# Side-chain substitutions in a minibinder against the chromophore lyase CpcT/CpeT 2

The target was chromophore lyase CpcT/CpeT 2 from *Gloeobacter violaceus*. The site addressed was built largely from loops, bordered by helix and strand residues, and the binder was a 73-residue miniprotein.

Target sequence: MSSHNLVTLVSWLAGDFSNREQAWDAPAFFSHIRLCMRPLPWQVFEGYGLYSEQADDYDWAHPYRIVVLNLVEQPDGIIECRNYALKDTAPYLGAAREAERARLHRLTPEQLEPLPGCTFLFKREGSLFRGRVRPGKGCRVFRKGRDTYLDGEATVSADYYKSIDRGRDLESDEQVWGSVSGPFHFTKQVDFAPEVLALARP

Starting binder sequence: SKRRNPGRDPFIQDIIDALEDEIKFLIRIRRGLEDFPDNDPSGTPETIIAEILVKLIQIEIRDLKKAVDKLVQ

The predicted pose of the binder on its target:
């Protein structure tokens, strides 16, 4: 039971996503984002990992945000999506879209820095998973002249990935950055679930 | 890329290339403006202006992408 939900969530996240419809219909409120989450070799975490690159649709070679994810199911059925930064991003820019994942196959745990306060906690809710940043205000970002924390939520289904990020002032909890127009709505343009399923073991 | 077609009129291809270069330039300008507010207190005239310019640039990028899409058909 628990391993089925973990493989399902990782498989649904494994894709190259776009919010083109939002960016087309409401460009003042939504930039056009490509979000590619590519499965990592098992050896990186001795478990399920994803390499995530975020870029503009016209500038895939220069992603502006890279994060590495390790998804681990807990005994209570909560799935932790643990966040890591790359210590040096330059060698890996664009690696998510390489057909053979050559650079991702060379990634090692020593190149990663954990961001434990930024872990998302996912729970299965019917036909979808809902995730939110763990409590404790530990995902810290200095922005707009303020110390802030990420108050992030995600919804993941077979068909889409939605995320809403709100940056809140550490002391007042007032939103100072992030979404005011609702969640980003990503749809999968390329499906990498087969690469996750190849790692799944009886 | 899907954007280049050897059988296309070279003048039309030059226009497509120019529009795509402008899109890439505007993306870089937008990113700089987004980074600028990250270092200043919110609500200053400079941050308000930067936020307005980001929205206008995003609209222009969308319109240029639409023009490219029509020309590559």

The binder's first helix lay against target D56 and Y58 and ended near target R143 and K144. Its second helix ran along the target segment from R20 to H32, which includes W24, P27 and A28. All structures and outcomes reported here were computed, and they remain predictions untested by experiment. Each round was compared with the working design, meaning the best variant up to that point.

## Round 1: R62->L

Taken on its own, R62->L appeared to disfavor binding in the model. In the second helix, binder R62 had rested against target W24 and P27 and hydrogen-bonded to the W24 backbone. Leucine kept the packing but could not form that bond, and binder K65 lost its contacts with target W24 and D56. Nonpolar contact alone was probably insufficient here, and arginine was retained.

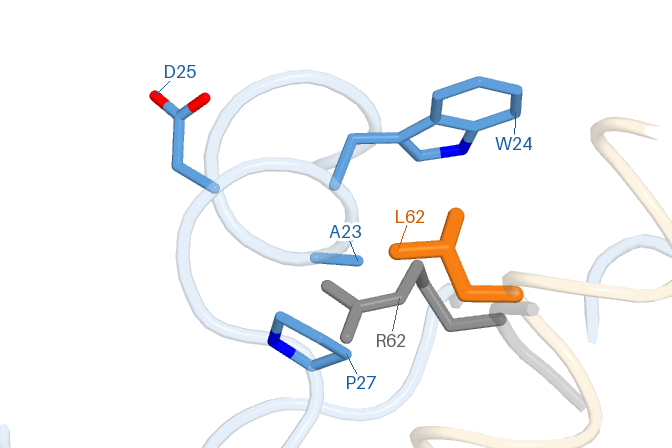
R62->L beside target W24 and P27, with the old side chain in gray, the new one in orange and target residues in blue. Dashes in these pictures mark polar contacts in a single prediction; some don't hold up in repeat predictions, and the text doesn't count them.

## Round 2: Q58->Y

Predicted affinity for the Q58->Y variant fell sharply. Binder Q58, also in the second helix, had hydrogen-bonded to the backbone of target P27 and touched target S31. The variant could not be placed reliably on the target, so its contacts were unknown. A large, rigid ring may have fitted poorly against this loop, and the substitution was dropped.

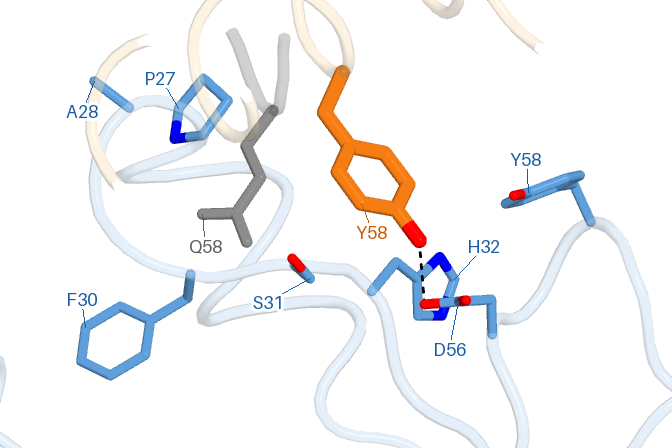
Q58->Y in the binder, with target P27, S31, H32 and nearby residues.

## Round 3: E20->Y

This round examined E20->Y, which left predicted binding essentially unaffected. Glutamate and tyrosine at this first-helix position both lay against target Y58, so the aromatic ring offered no evident advantage. Small gains and losses of contact occurred elsewhere, and the starting sequence remained the working design.

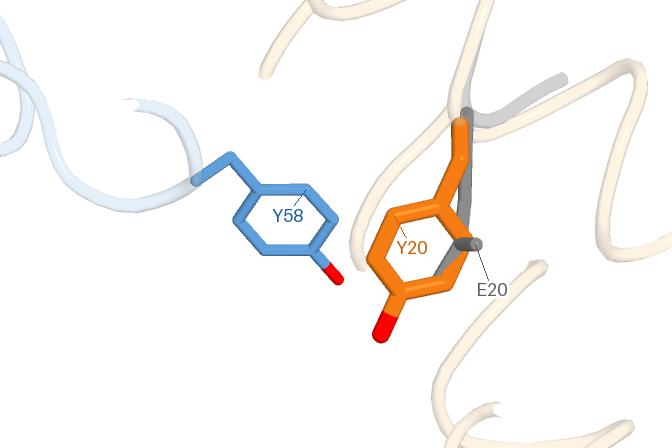
E20->Y beside target Y58.

## Round 4: P37->D and Q58->R

The binder carrying P37->D and Q58->R was predicted to grip the target slightly more tightly. At the end of the first helix, proline had only grazed target K144, whereas aspartate formed a salt bridge with it. Binder R58 replaced glutamine's hydrogen bond to target P27 with bonds to target S31 and the A28 backbone, while still lying against P27. A long, flexible hydrogen-bond donor plausibly suited this loop, although neither substitution was tested alone. Both were carried forward.

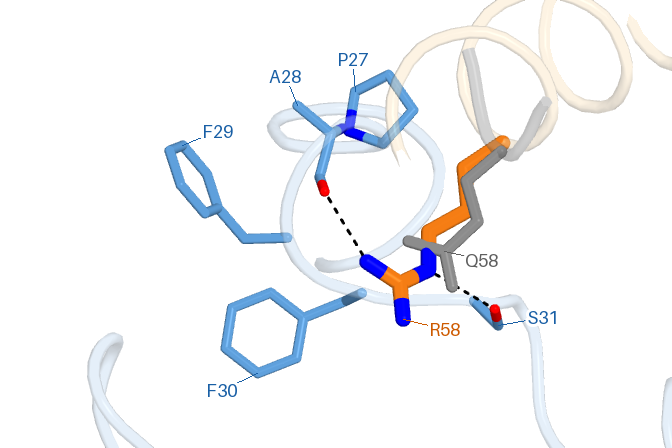
Q58->R against the target loop from P27 to S31.

## Round 5: D40->F and R58->H

The combined D40->F and R58->H change hurt predicted binding. Binder loop position 40 stayed at the fringe of target K144 with either residue. Histidine bonded to the backbone of target P27, as glutamine had, but gave up arginine's bonds to target A28 and S31. Its shorter reach may have been responsible, though a cost from phenylalanine could not be excluded. Neither was kept.

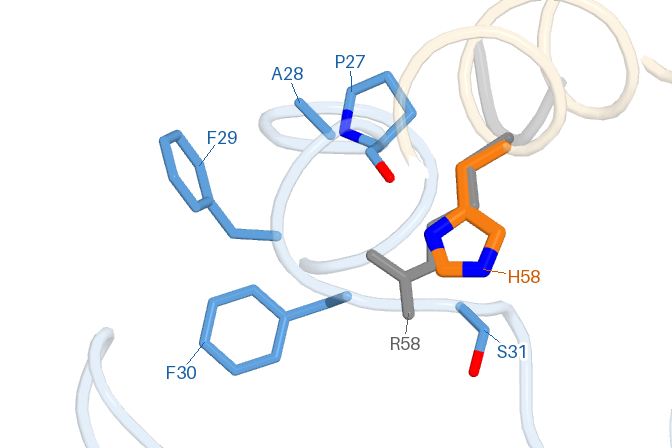
R58->H with target P27, A28, F29, F30 and S31.

## Round 6: E20->S and R58->M

Taken together, E20->S and R58->M appeared to disfavor binding strongly in the model. Serine preserved the contact with target Y58. Methionine spread along the target loop from P27 to S31 but made no hydrogen bonds there, which suggested that broad contact could not replace polar anchoring. Serine's share of the loss was unresolved, and the pair was discarded.

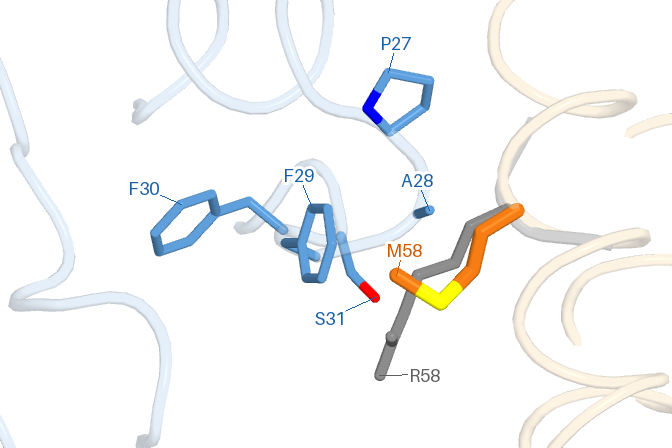
R58->M alongside target residues P27 to S31.

## Round 7: K55->I

Predicted affinity for the K55->I variant went up. Both side chains reached from the second helix to target A28, so the contacts alone did not explain the gain. A branched hydrocarbon was probably a better neighbor for the alanine methyl group than a flexible, charged lysine. Isoleucine entered the working design.

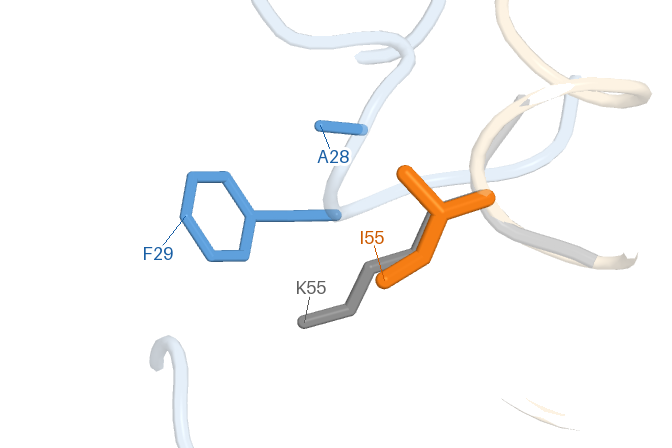
K55->I beside target A28 and F29.

## Round 8: K65->E

Here K65->E was examined, and modelled binding was enhanced by it. In the second helix, binder K65 had touched target W24 and Y58, hydrogen-bonded to target H32 and formed a salt bridge with target D57. Glutamate lay against all of these rings and hydrogen-bonded to W24 as well as H32, while binder D69 also came against W24.

A carboxylate can accept a hydrogen bond from the tryptophan ring NH, which lysine cannot do. This fit apparently outweighed both the lost salt bridge and the like charge now close to target D57. The substitution was carried forward.

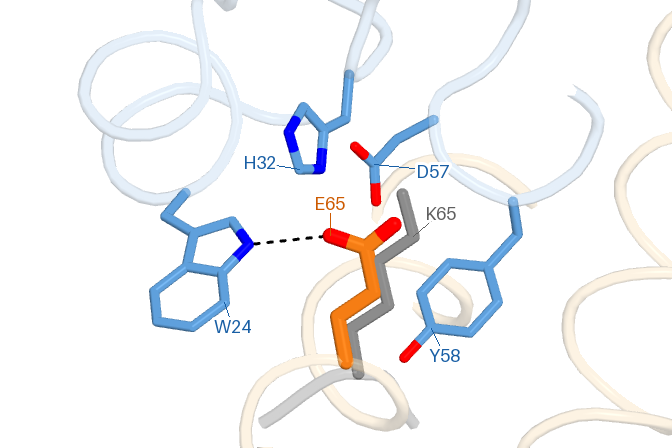
K65->E among target W24, H32, D57 and Y58.

## Round 9: D37->L

The D37->L form of the binder was predicted to grip the target about as tightly. Leucine lost the salt bridge to target K144 but kept a backbone hydrogen bond to it. The charge pair therefore seemed to contribute little, as is common for salt bridges exposed to water. Aspartate stayed in place.

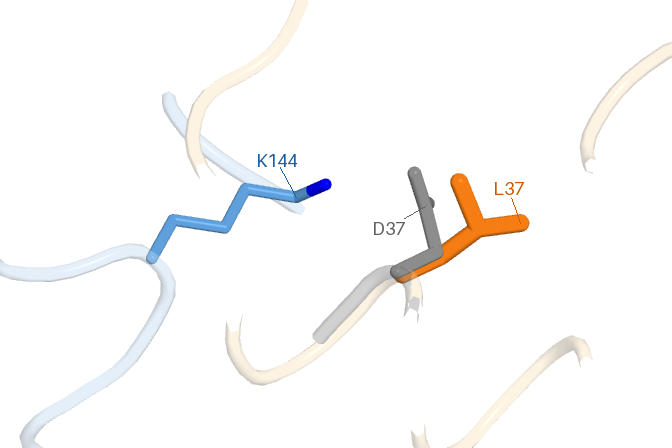
D37->L next to target K144.

## Round 10: K24->E and D40->N

The paired K24->E and D40->N change helped predicted binding. In the first helix, binder K24 had leaned on target Y58, which glutamate scarcely reached. Binder position 40 remained marginal to target K144. The contacts did not account for the improvement, though removing a positive charge and relocating a negative one may have altered longer-range electrostatics. Both substitutions joined the working design, with their separate effects unknown.

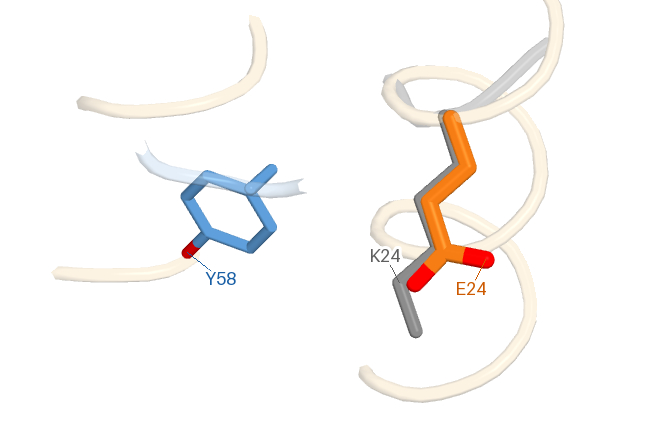
K24->E near target Y58.

## Round 11: D37->N and D38->W

Taken as a pair, D37->N and D38->W appeared to disfavor binding in the model. Asparagine lost the salt bridge to target K144. Binder D38 had lain against target R143 and shared a main-chain hydrogen bond with K144, whereas tryptophan contacted target V141, R143 and W177 without that bond. Since the salt bridge had seemed dispensable in round 9, disturbed backbone pairing was the likelier cause, though it was not isolated. Both aspartates were retained.

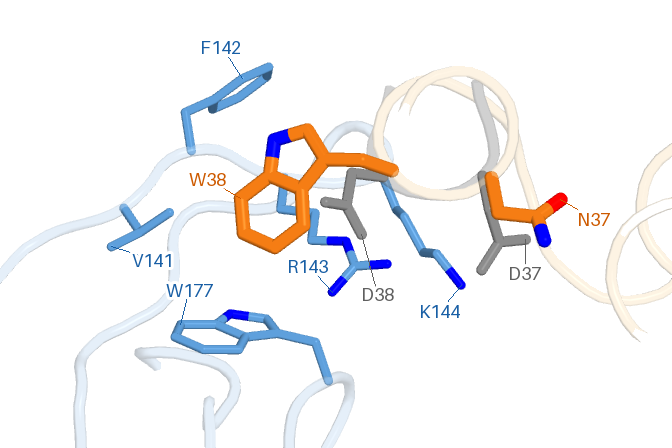
D37->N and D38->W with target V141, R143, K144 and W177.

## Round 12: D37->L and E65->K

Predicted affinity for the variant with D37->L and E65->K went down. Leucine again met target K144 through a backbone hydrogen bond. Lysine recovered the salt bridge with target D57 but lost the hydrogen bond to target W24 and the packing against target H32. Because D37->L alone had been neutral, the loss most likely arose at binder position 65, in agreement with round 8. The working design was unchanged.

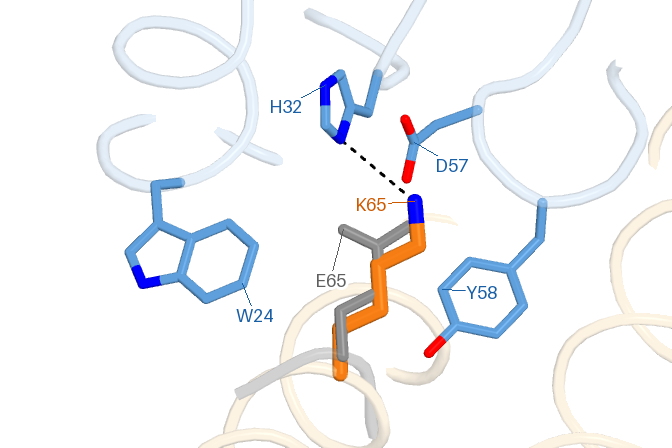
E65->K among target W24, H32, D57 and Y58.

## Round 13: P41->V

When P41->V was examined, computed binding was largely unaffected. Both residues in this binder loop only skirted target K144, with valine also brushing target G145. The position seemed too peripheral for the exchange to matter, and proline was kept.

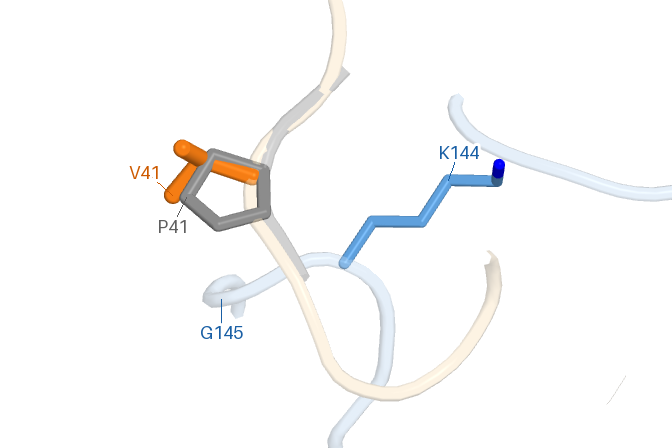
P41->V near target K144 and G145.

## Round 14: R30->K and D37->L

The form bearing R30->K and D37->L was expected to hold the target about as tightly as the working design. In the first helix, lysine preserved arginine's salt bridge with target D56 and added a hydrogen bond to target S31. Leucine exchanged the salt bridge with target K144 for a backbone hydrogen bond. With no net benefit, neither was adopted.

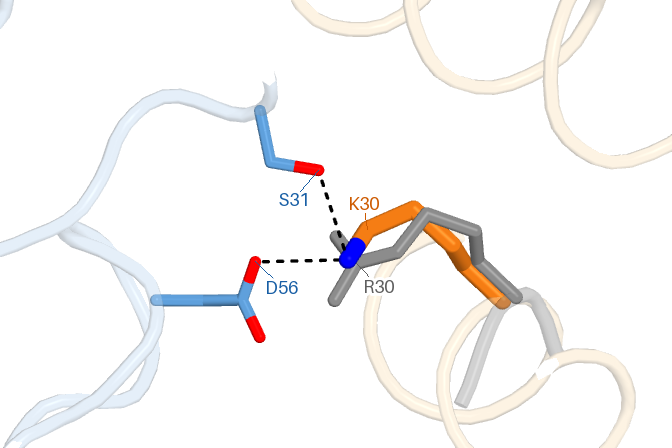
R30->K with target S31 and D56.

## Round 15: I15->L and R30->K

The I15->L and R30->K change was neutral for predicted binding. Neither residue at binder position 15, in the first helix, made lasting contact with the target. Binder K30 again paired with target D56 and bonded to target S31, suggesting that either basic side chain could serve. These substitutions were not carried forward.

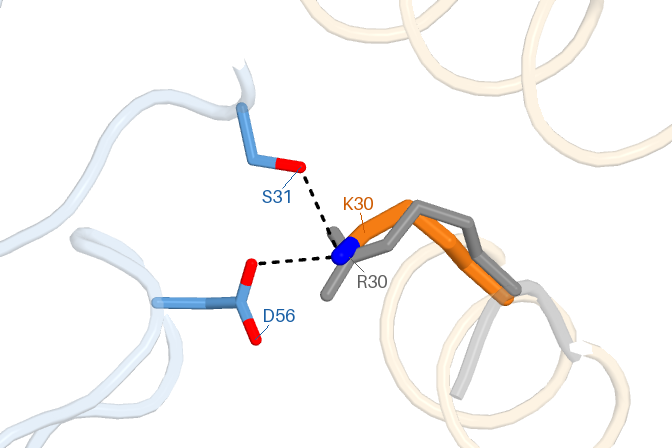
R30->K beside target S31 and D56.

## The resulting design

The best design overall was that of round 10, which combined K24->E, P37->D, D40->N, K55->I, Q58->R and K65->E. It was predicted to bind far better than the starting design, and its interface was modelled with confidence.

Final binder sequence: SKRRNPGRDPFIQDIIDALEDEIEFLIRIRRGLEDFDDNNPSGTPETIIAEILVILIRIEIRDLEKAVDKLVQ

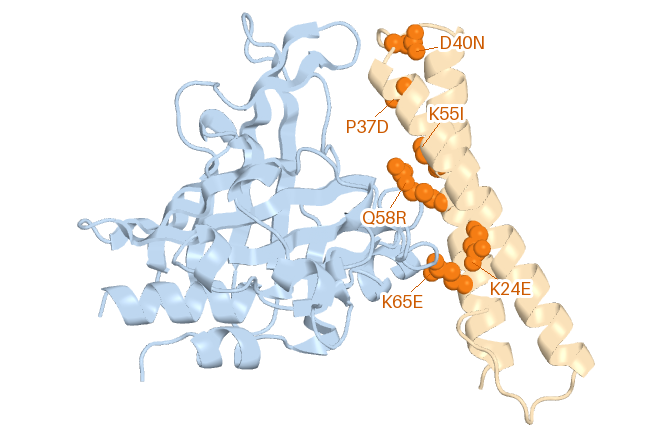
The whole final complex, with the target in pale blue, the binder in pale orange and the side chains that differ from the start as orange spheres.

## What the predictions favored

Along the binder's second helix, the predictions favored side chains that combined packing with hydrogen bonding. Binder R58 engaged the target loop from P27 to S31, R62 bonded to the backbone of target W24, and E65 bonded to target W24 and H32. Hydrophobic I55 and I59 of the binder covered the target's P27 and A28 patch, while binder K66 lay against target W24 and binder D69 paired with target R20.

On the first helix, binder E20, I23 and I27 met target Y58, a basic residue at binder position 30 paired with target D56, and binder D38 shared a backbone bond with target K144. Binder positions 15, 20, 37 and 41 each tolerated a replacement without evident benefit.

The predictions argued against tyrosine at binder position 58, leucine at 62, and lysine at 55 or 65. Histidine or methionine at 58 and tryptophan at 38 also fared poorly, though only in paired substitutions. Overall, well-placed hydrogen bonds and matched nonpolar surfaces appeared to matter more to this target than extra bulk or an additional salt bridge.